# Reading a nanobody interface through its replacements

The target is a CobQ/CobB/MinD/ParA nucleotide binding domain protein from Sutterellaceae.

Target sequence: MKKISIMNQKGGVGKSMLASQFAFYCALKLNLHVLFVDLDQQGNSTKVLRSSGLAKQSAKTAGQLIYNGGTIPEKDEFLIVGADPLLAHLESEGKASYNKFIKNFYLTLNEIKENYDVCIFDTSPTPDVRAVCALALSDYAISPIELNQEALDGVQALYKDIEKVQAINPELNFLGLLPNRVVSNPFQKENLRDLVLAYGKILLKGSDGKAVCIPSRSAISEAQAQGRPVWTGDKSTAEKVWREIRRVFEALAQAMCLESRAVEIIKEE

Starting nanobody, numbered sequentially along the chain: QLQLVESGGGLVQAGGSMRLSCAASRNIFLFAVGWHRQAPGKQRELVAKIDFGDTDYADSVKGRFTISRDNTKNTVYLQMNSLKVEDTAVYYCAAESLNTGREGWGQGTQVTVSS

A model of the two together, with the target as the first chain:
């Protein structure tokens, strides 16, 4: 089971969209067994995935498993461990409890690791205990970023937070920044240039070696509101948006060394 | 890259005690760390293992050996008491990542128990 954390600074800049749509991609386009863990108390990713009818929600919640430990009894191939109110209270336990929470979470996930190909964490803003638990147990991390000066000013703090977790998890591979809600204008072009000059090695890249980005499209927001994969629906723009987003998900899957499951139904008779 | 350096080996009389140390180059909190030994002409065997404070021992050393860890020093210890001639071996420190399963091995330290 490969594990990825979807990070964000300053809350809400496409984290839940990236996490939920990548979960759909892994499950439906790659035919992978997906475990989705929602660590954001707002529960936006859980709502999107549950509304689709494609994923089963566990009776166990993320805050319960981190705080108390326990087992995930379900064996569904696309499973949601949803957010719960206990997530908001984990920080009040102090730093002395972080090792207990990481241990609880490790033991739970290790017990079911053979049932899933990929685990996706939709994290809270760093540096809280929820994000630390996910990142300590992740193989990979990625952060969507908007191309504005405030977001660019936050990149150094993001790296310091990643370095703190890498002290506990030295094998954490930060896959980079993913420009999100990109429009073609001179202002964003200048900010992208500044990002490339300061942090150019860290942009997620496609197979052609070029940086990938998520465009600003109403079709993405509509798919999220309707709780469906962005490539579904009856709108003509859905196909165009999918071709743009597909490059992102292919780049991410390649960076994680994810491979499609073979079609096995015919082999069984 | 995780690097492991063993120390504390040497010569000791039967019934004596010795403490081995394994210094890691990085934090080992998310690693299962163990001591293995290889006597001349024998296969390498697990002696003791620790992860998250949970310990496990080979039957041949239960009650005589104690594995412990100091995460602030990135160091794992093997306290060996009531040593027997049969404990004579090269002792290796090994760490396995709990996240990835990747292993790292030290160079080994000789322990010789004389009668």
């Amino acid at each position: 089971m490969k594990k990825i954390s979807i990070m964000n600074q300053k809350g809400g800049v496409g984290k839940s969209m990236l996490a939920s749509q990548f979960a759909f991609y892994c499950a439906l386009k790659l035919n992978l067994h997906v475990l989705f863990v929602d660590l954001d108390q707002q529960g936006n990713s859980t709502k999107v995935l549950r509304s689709s009818g494609l994923a089963k929600q566990s009776a166990k919640t993320a805050g319960q498993l981190i705080y108390n430990g326990g087992t995930i009894p379900e064996k569904d191939e696309f499973l949601i461990v949803g957010a719960d109110p206990l997530l908001a209270h984990l920080e009040s336990e102090g730093k002395a409890s972080y090792n207990k929470f990481i241990k609880n979470f490790y033991l739970t996930l290790n017990e079911i690791k053979e049932n899933y190909d990929v685990c996706i964490f939709d994290t809270s803003p760093t540096p809280d205990v929820r994000a630390v638990c996910a990142l300590a147990l992740s193989d990979y991390a990625i952060s969507p970023i908007e191309l504005n000066q405030e977001a660019l000013d936050g990149v150094q703090a993001l790296y310091k937070d990643i370095e703190k977790v890498q002290a506990i998890n030295p094998e954490l591979n930060f896959l980079g920044l993913l420009p999100n809600r990109v429009v073609s204008n001179p202002f964003q072009k200048e900010n992208l240039r500044d990002l490339v000059l300061a942090y150019g090695k860290i942009l997620l890249k496609g197979s052609d070696g070029k940086a990938v980005c998520i465009p600003s499209r109403s079709a993405i927001s509509e798919a999220q509101a309707q709780g469906r994969p962005v490539w579904t629906g009856d709108k003509s723009t859905a196909e165009k948006v999918w071709r743009e987003i597909r490059r992102v998900f292919e780049a991410l899957a390649q960076a994680m060394c994810l491979e499609s499951r073979a079609v096995e139904i015919i082999k069984e008779e | 890259q995780l690097q492991l350096v063993e120390s504390g080996g040497g010569l000791v009389q039967a019934g004596g005690s010795m403490r081995l140390s394994c210094a890691a180059s990085r934090n080992i909190f998310l690693f299962a760390v163990g001591w293995h030994r290889q006597a001349p002409g024998k296969q390498r065997e697990l002696v003791a293992k620790i992860d998250f404070g949970d310990t496990d021992y080979a039957d041949s050393v239960k009650g005589r050996f104690t594995i412990s860890r100091d995460n602030t020093k990135n160091t794992v210890y093997l306290q060996m008491n009531s040593l027997k001639v049969e404990d004579t071996a090269v002792y290796y420190c090994a760490a396995e990542s709990l996240n990835t399963g990747r292993e790292g091995w030290g160079q080994g330290t000789q322990v010789t128990v004389s009668s």

All structures and binding effects here are computed rather than measured, and may not hold in an experiment.

## F52L

Where F52L is made, the binder's predicted affinity falls sharply. In the starting design, F52 in CDR2 rests against target K103 and Y106, and its backbone hydrogen-bonds to K103. The leucine variant has no reliable placement on the target. Leucine is still hydrophobic, so the size or flat face of the ring probably matters. The starting design remains the current lead.

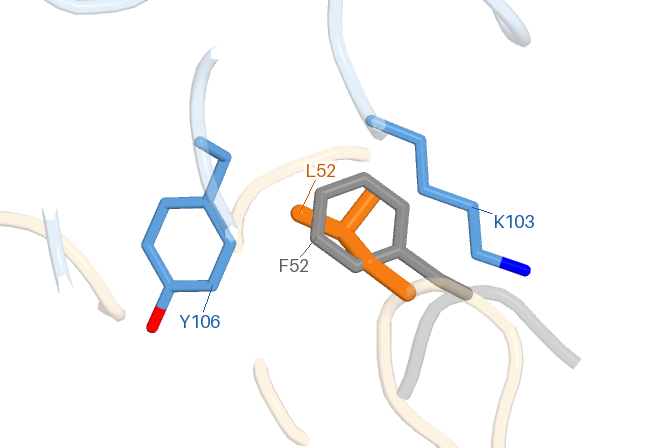
F52L beside target K103 and Y106, with the old side chain gray, the new one orange and target residues blue. Throughout, dashed lines are the polar contacts of just the one model drawn; a bond that most other predictions lack is treated as absent in the text.

## N27Y

Should N27Y be adopted, the target is expected to be held more weakly, so the lead keeps asparagine. N27 in CDR1 only grazes target A167, yet with tyrosine the binding geometry becomes uncertain. A light contact does not guarantee spare room, and the ring may be too bulky here.

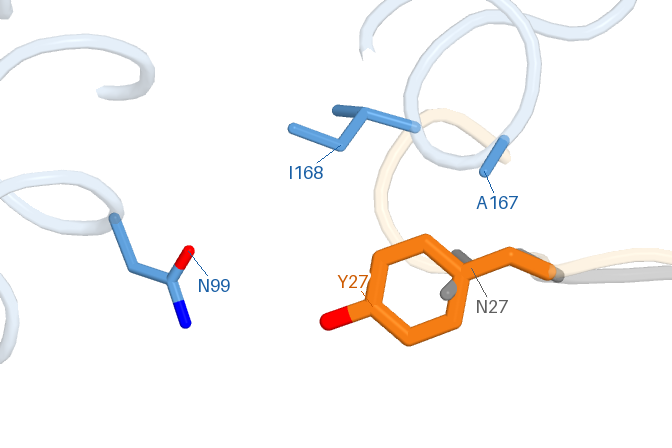
N27Y with target N99, A167 and I168.

## F29R

Should the binder carry F29R, its affinity is predicted to drop steeply. F29 in CDR1 lies against N99 and I102 on a target helix, while the arginine variant finds no convincing fit. Placing a charge against isoleucine would cost favorable contact with water, a likely reason for the loss. F29 stays.

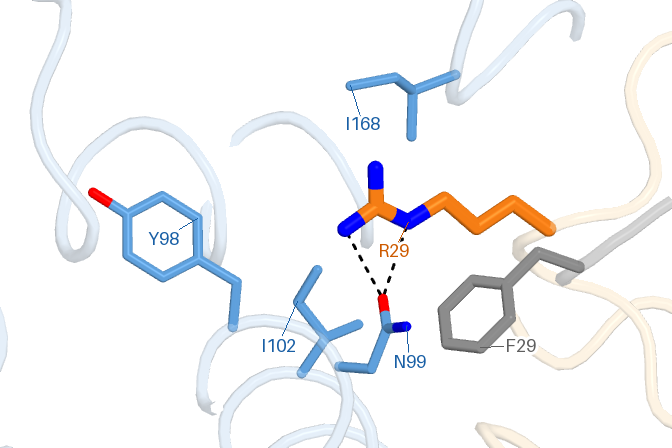
F29R with target Y98, N99, I102 and I168.

## S97Y

Predicted binding after S97Y is much weaker, and the replacement is dropped. S97 in CDR3 hydrogen-bonds to E171 in a target loop; the variant cannot be placed with confidence. Tyrosine also has a hydroxyl, but carries it much farther from the backbone, probably too far to make the same bond.

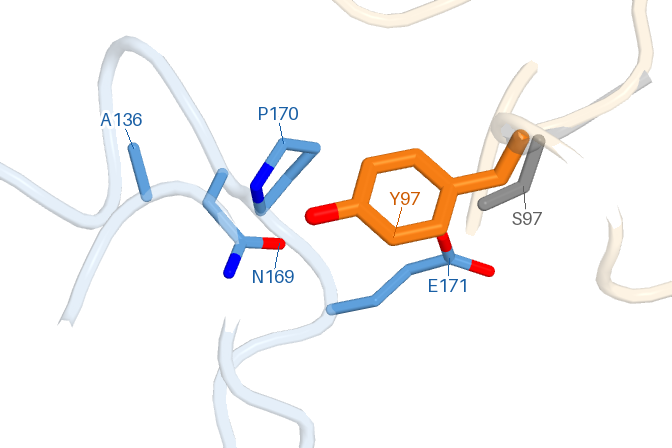
S97Y overlaid on the lead's pose, with target A136, N169, P170 and E171.

## A32D

Where A32D is made, modelled affinity plunges, so alanine is retained. A32 in CDR1 has no lasting target contact and the variant has no dependable pose, leaving the contacts unable to explain the result. One possibility is that the charge disturbs the nanobody's own loop structure.

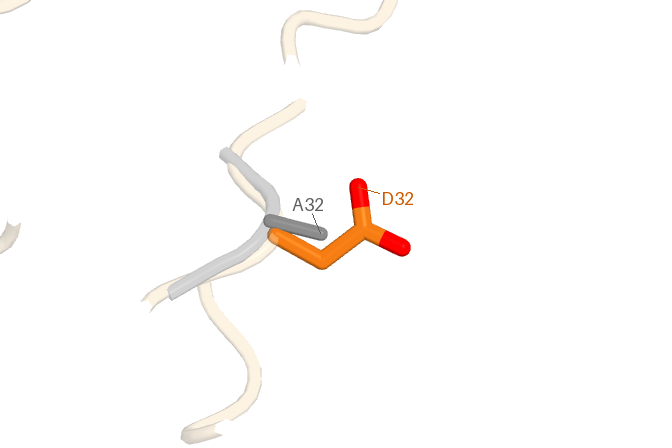
A32D overlaid on the lead's pose, with no target residue near enough to draw.

## D51M

Should D51M be adopted, the target is predicted to be held more tightly. D51 in CDR2 makes no consistent contact, whereas methionine brushes target Y106 and L107. A flexible, nonpolar chain plausibly suits these helix residues better than a carboxylate does. The gain comes despite the loss of the backbone hydrogen bond from binder F52 to target K103. This variant becomes the current lead.

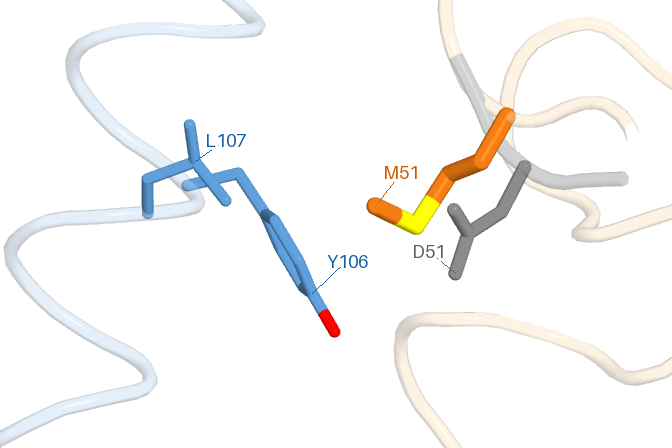
D51M with target Y106 and L107.

## N99Y

Should the binder carry N99Y, its computed affinity falls far below the lead's. Binder N99 in CDR3 hydrogen-bonds to the backbone of target A136 and to target N169, and sits against target L137. With tyrosine, no trustworthy pose emerges. The short amide seems to fit a close polar site, and it is kept.

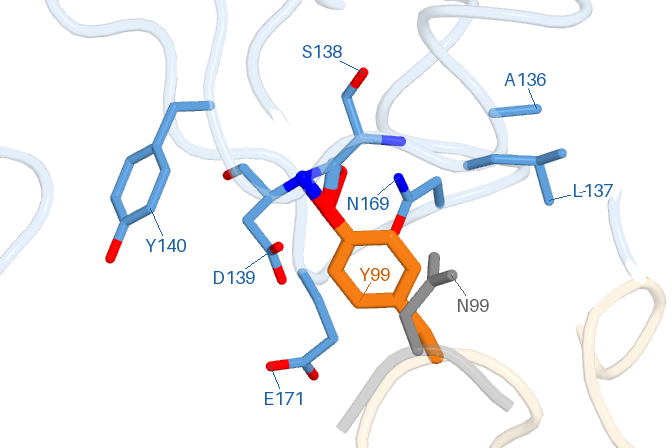
N99Y with target residues including A136, L137, D139 and N169.

## N99F

Binding after N99F is predicted to be much weaker, leaving the lead unchanged. Phenylalanine has no side-chain group that could replace the hydrogen bonds to target A136 and N169, and the complex is again poorly defined. Hydrophobicity near target L137 apparently does not compensate.

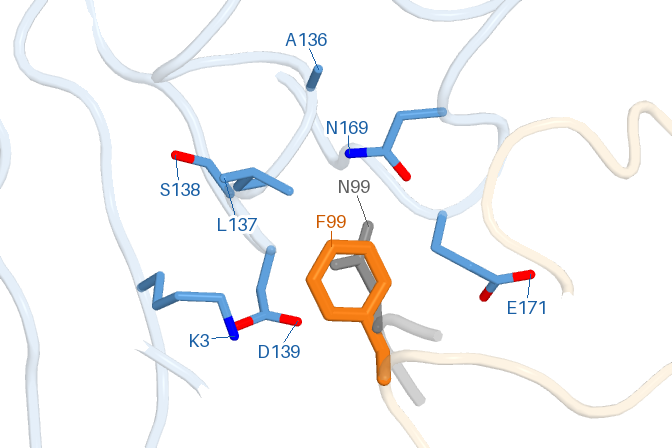
N99F with target residues including K3, A136, L137 and N169.

## N99W

Where N99W is made, expected affinity drops heavily, and asparagine again stays. Tryptophan can donate a hydrogen bond, but gives no reliable arrangement against target A136, L137 and N169. All three aromatics fare badly despite differing in polarity, which suggests that bulk is the shared problem.

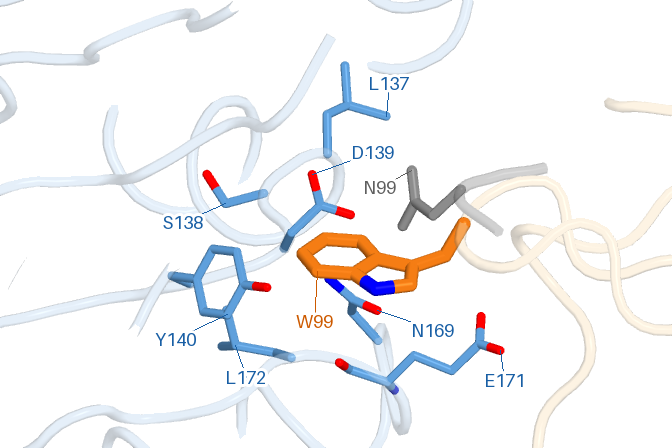
N99W overlaid on the lead's pose, with target residues including L137, D139, N169 and E171.

## R26F+D54W

Should R26F+D54W be adopted, the modelled hold on the target weakens. In CDR1, phenylalanine loses the contact that R26 makes with target P170. In CDR2, D54 trades its salt bridge to target K103 for tryptophan packing against K103 and L107. Binder N99 also loses its hydrogen bond to target N169. The new packing apparently fails to repay the losses, though neither replacement can be blamed alone. Neither is kept.

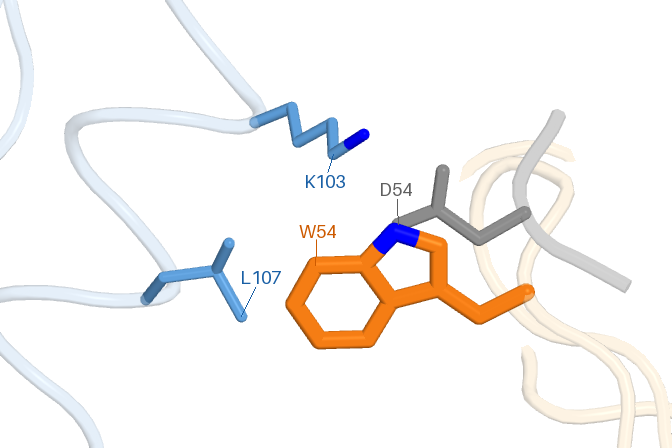
D54W with target K103 and L107.

## A32V+G53D

Should the binder carry A32V+G53D, its affinity is expected to rise. G53 in CDR2 has no stable target contact, but aspartate forms a salt bridge with target K103, the lysine that binder D54 also pairs with. V32, like alanine, makes no sustained contact. The new bridge is an appealing explanation, but valine could help indirectly, and the two are not tested apart. Both join D51M in the current lead.

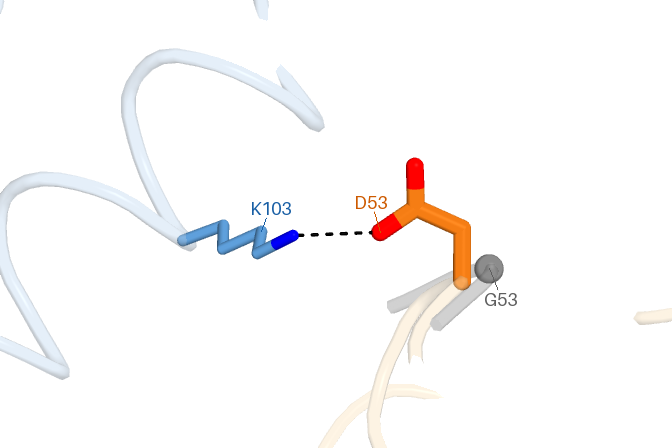
G53D with target K103.

## F52L+E103L

Computed binding after F52L+E103L is far weaker, so both are discarded. L52 touches target I102 and K103, giving up phenylalanine's contact with Y106, while binder M51 settles against that tyrosine. Binder D53 exchanges its salt bridge to target K103 for a hydrogen bond to target N99. Binder position 103, in CDR3, has no steady partner on the target before or after. Since F52L alone is very costly in the starting design, it is the likelier cause.

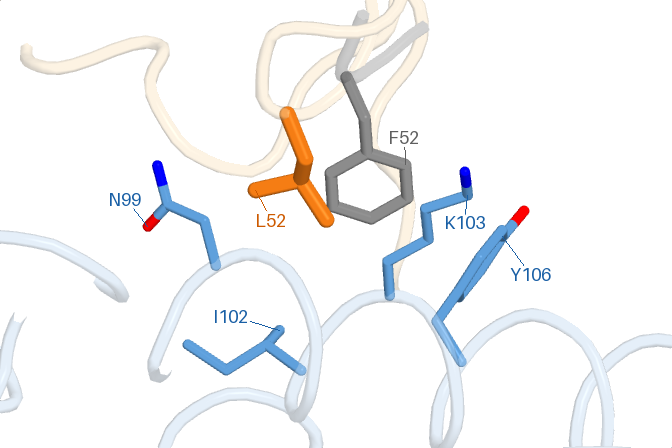
F52L with target N99, I102, K103 and Y106.

## R26I

Where R26I is made, predicted affinity climbs. Isoleucine preserves arginine's contact with target P170, and a compact, uncharged chain may suit the proline ring better. Shape probably counts too, since phenylalanine loses this contact in R26F+D54W. The hydrogen bond from binder N99 to target N169 disappears, so it seems dispensable. R26I is carried into the current lead.

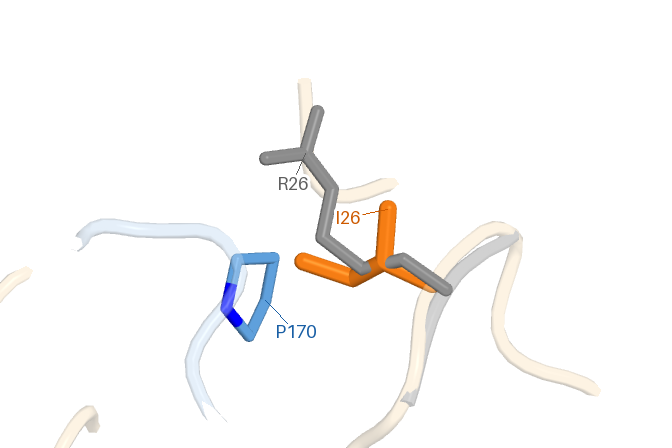
R26I with target P170.

## G104Y

Should G104Y be adopted, the target is expected to be held about equally tightly. G104 in CDR3 makes no persistent contact, and tyrosine merely skims target E171. There appears to be room for a ring but little for it to grip. The lead keeps glycine.

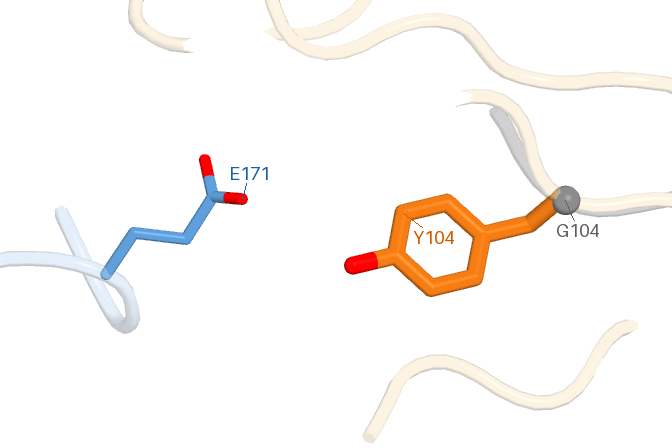
G104Y with target E171.

## F52D+T100S

Should the binder carry F52D+T100S, its predicted affinity falls greatly, and neither replacement is retained. In the lead, F52 lies against target K103 and Y106, while T100 in CDR3 both touches and hydrogen-bonds to target E171. The variant has no credible pose. Losing the ring fits the other results at position 52, although removing threonine's methyl group may contribute as well.

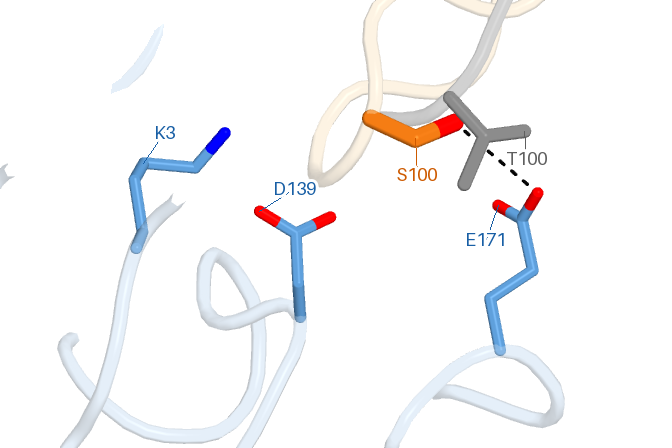
T100S with target K3, D139 and E171.

## L30N

Modelled binding after L30N is much weaker, so leucine remains. L30 in CDR1 nestles among target A136, I168 and N169. Asparagine gives up that packing and gains a hydrogen bond to the A136 backbone. The two side chains are of similar size, suggesting that nonpolar contact is worth more here than the new bond.

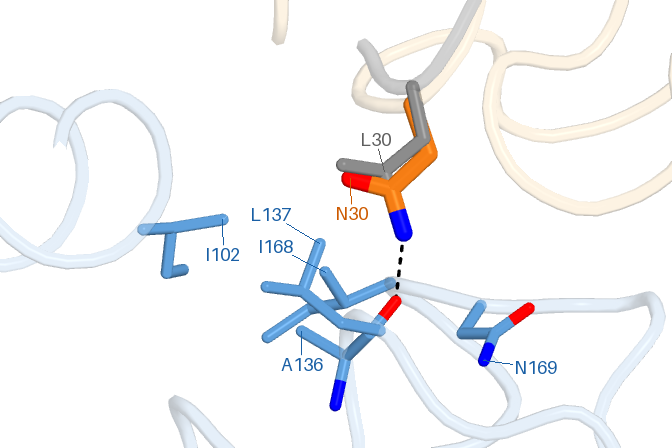
L30N with target I102, A136, L137, I168 and N169.

## R26I+A32V+D51M+G53D

The best design of the series carries these four replacements. Its predicted binding is far better than the starting design's, and its interface is modelled with moderate confidence.

Final sequence: QLQLVESGGGLVQAGGSMRLSCAASINIFLFVVGWHRQAPGKQRELVAKIMFDDTDYADSVKGRFTISRDNTKNTVYLQMNSLKVEDTAVYYCAAESLNTGREGWGQGTQVTVSS

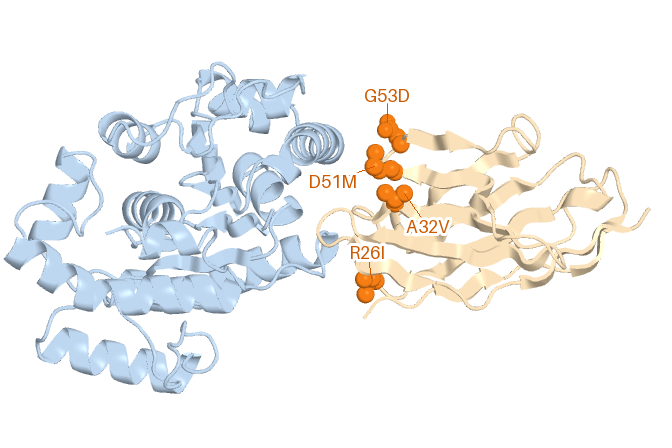
The final complex, with the target pale blue, the binder pale orange and side chains that differ from the start as orange spheres.

## What this target wants from a binder

Along the target helix spanning N99 to L107, the predictions favor hydrophobic packing with acidic partners for the lysine. Binder F29 covers target N99 and I102, and binder F52 covers K103 and Y106. Binder L98 also meets Y106, though it is never varied. Methionine is preferred to aspartate at binder position 51, while binder D53 and D54 pair with target K103.

Around target A136 and A167 to E171, the predictions favor aliphatic side chains at binder positions 26 and 30, supported by small hydrogen-bonding ones. In the final model, binder N27 and N99 bond to the backbones of target A167 and A136 respectively, and binder S97 and T100 bond to target E171.

On the binder, the predictions argue against aromatic bulk at 27, 97 or 99, arginine at 29, aspartate at 32, a polar amide at 30, and loss of the ring at 52.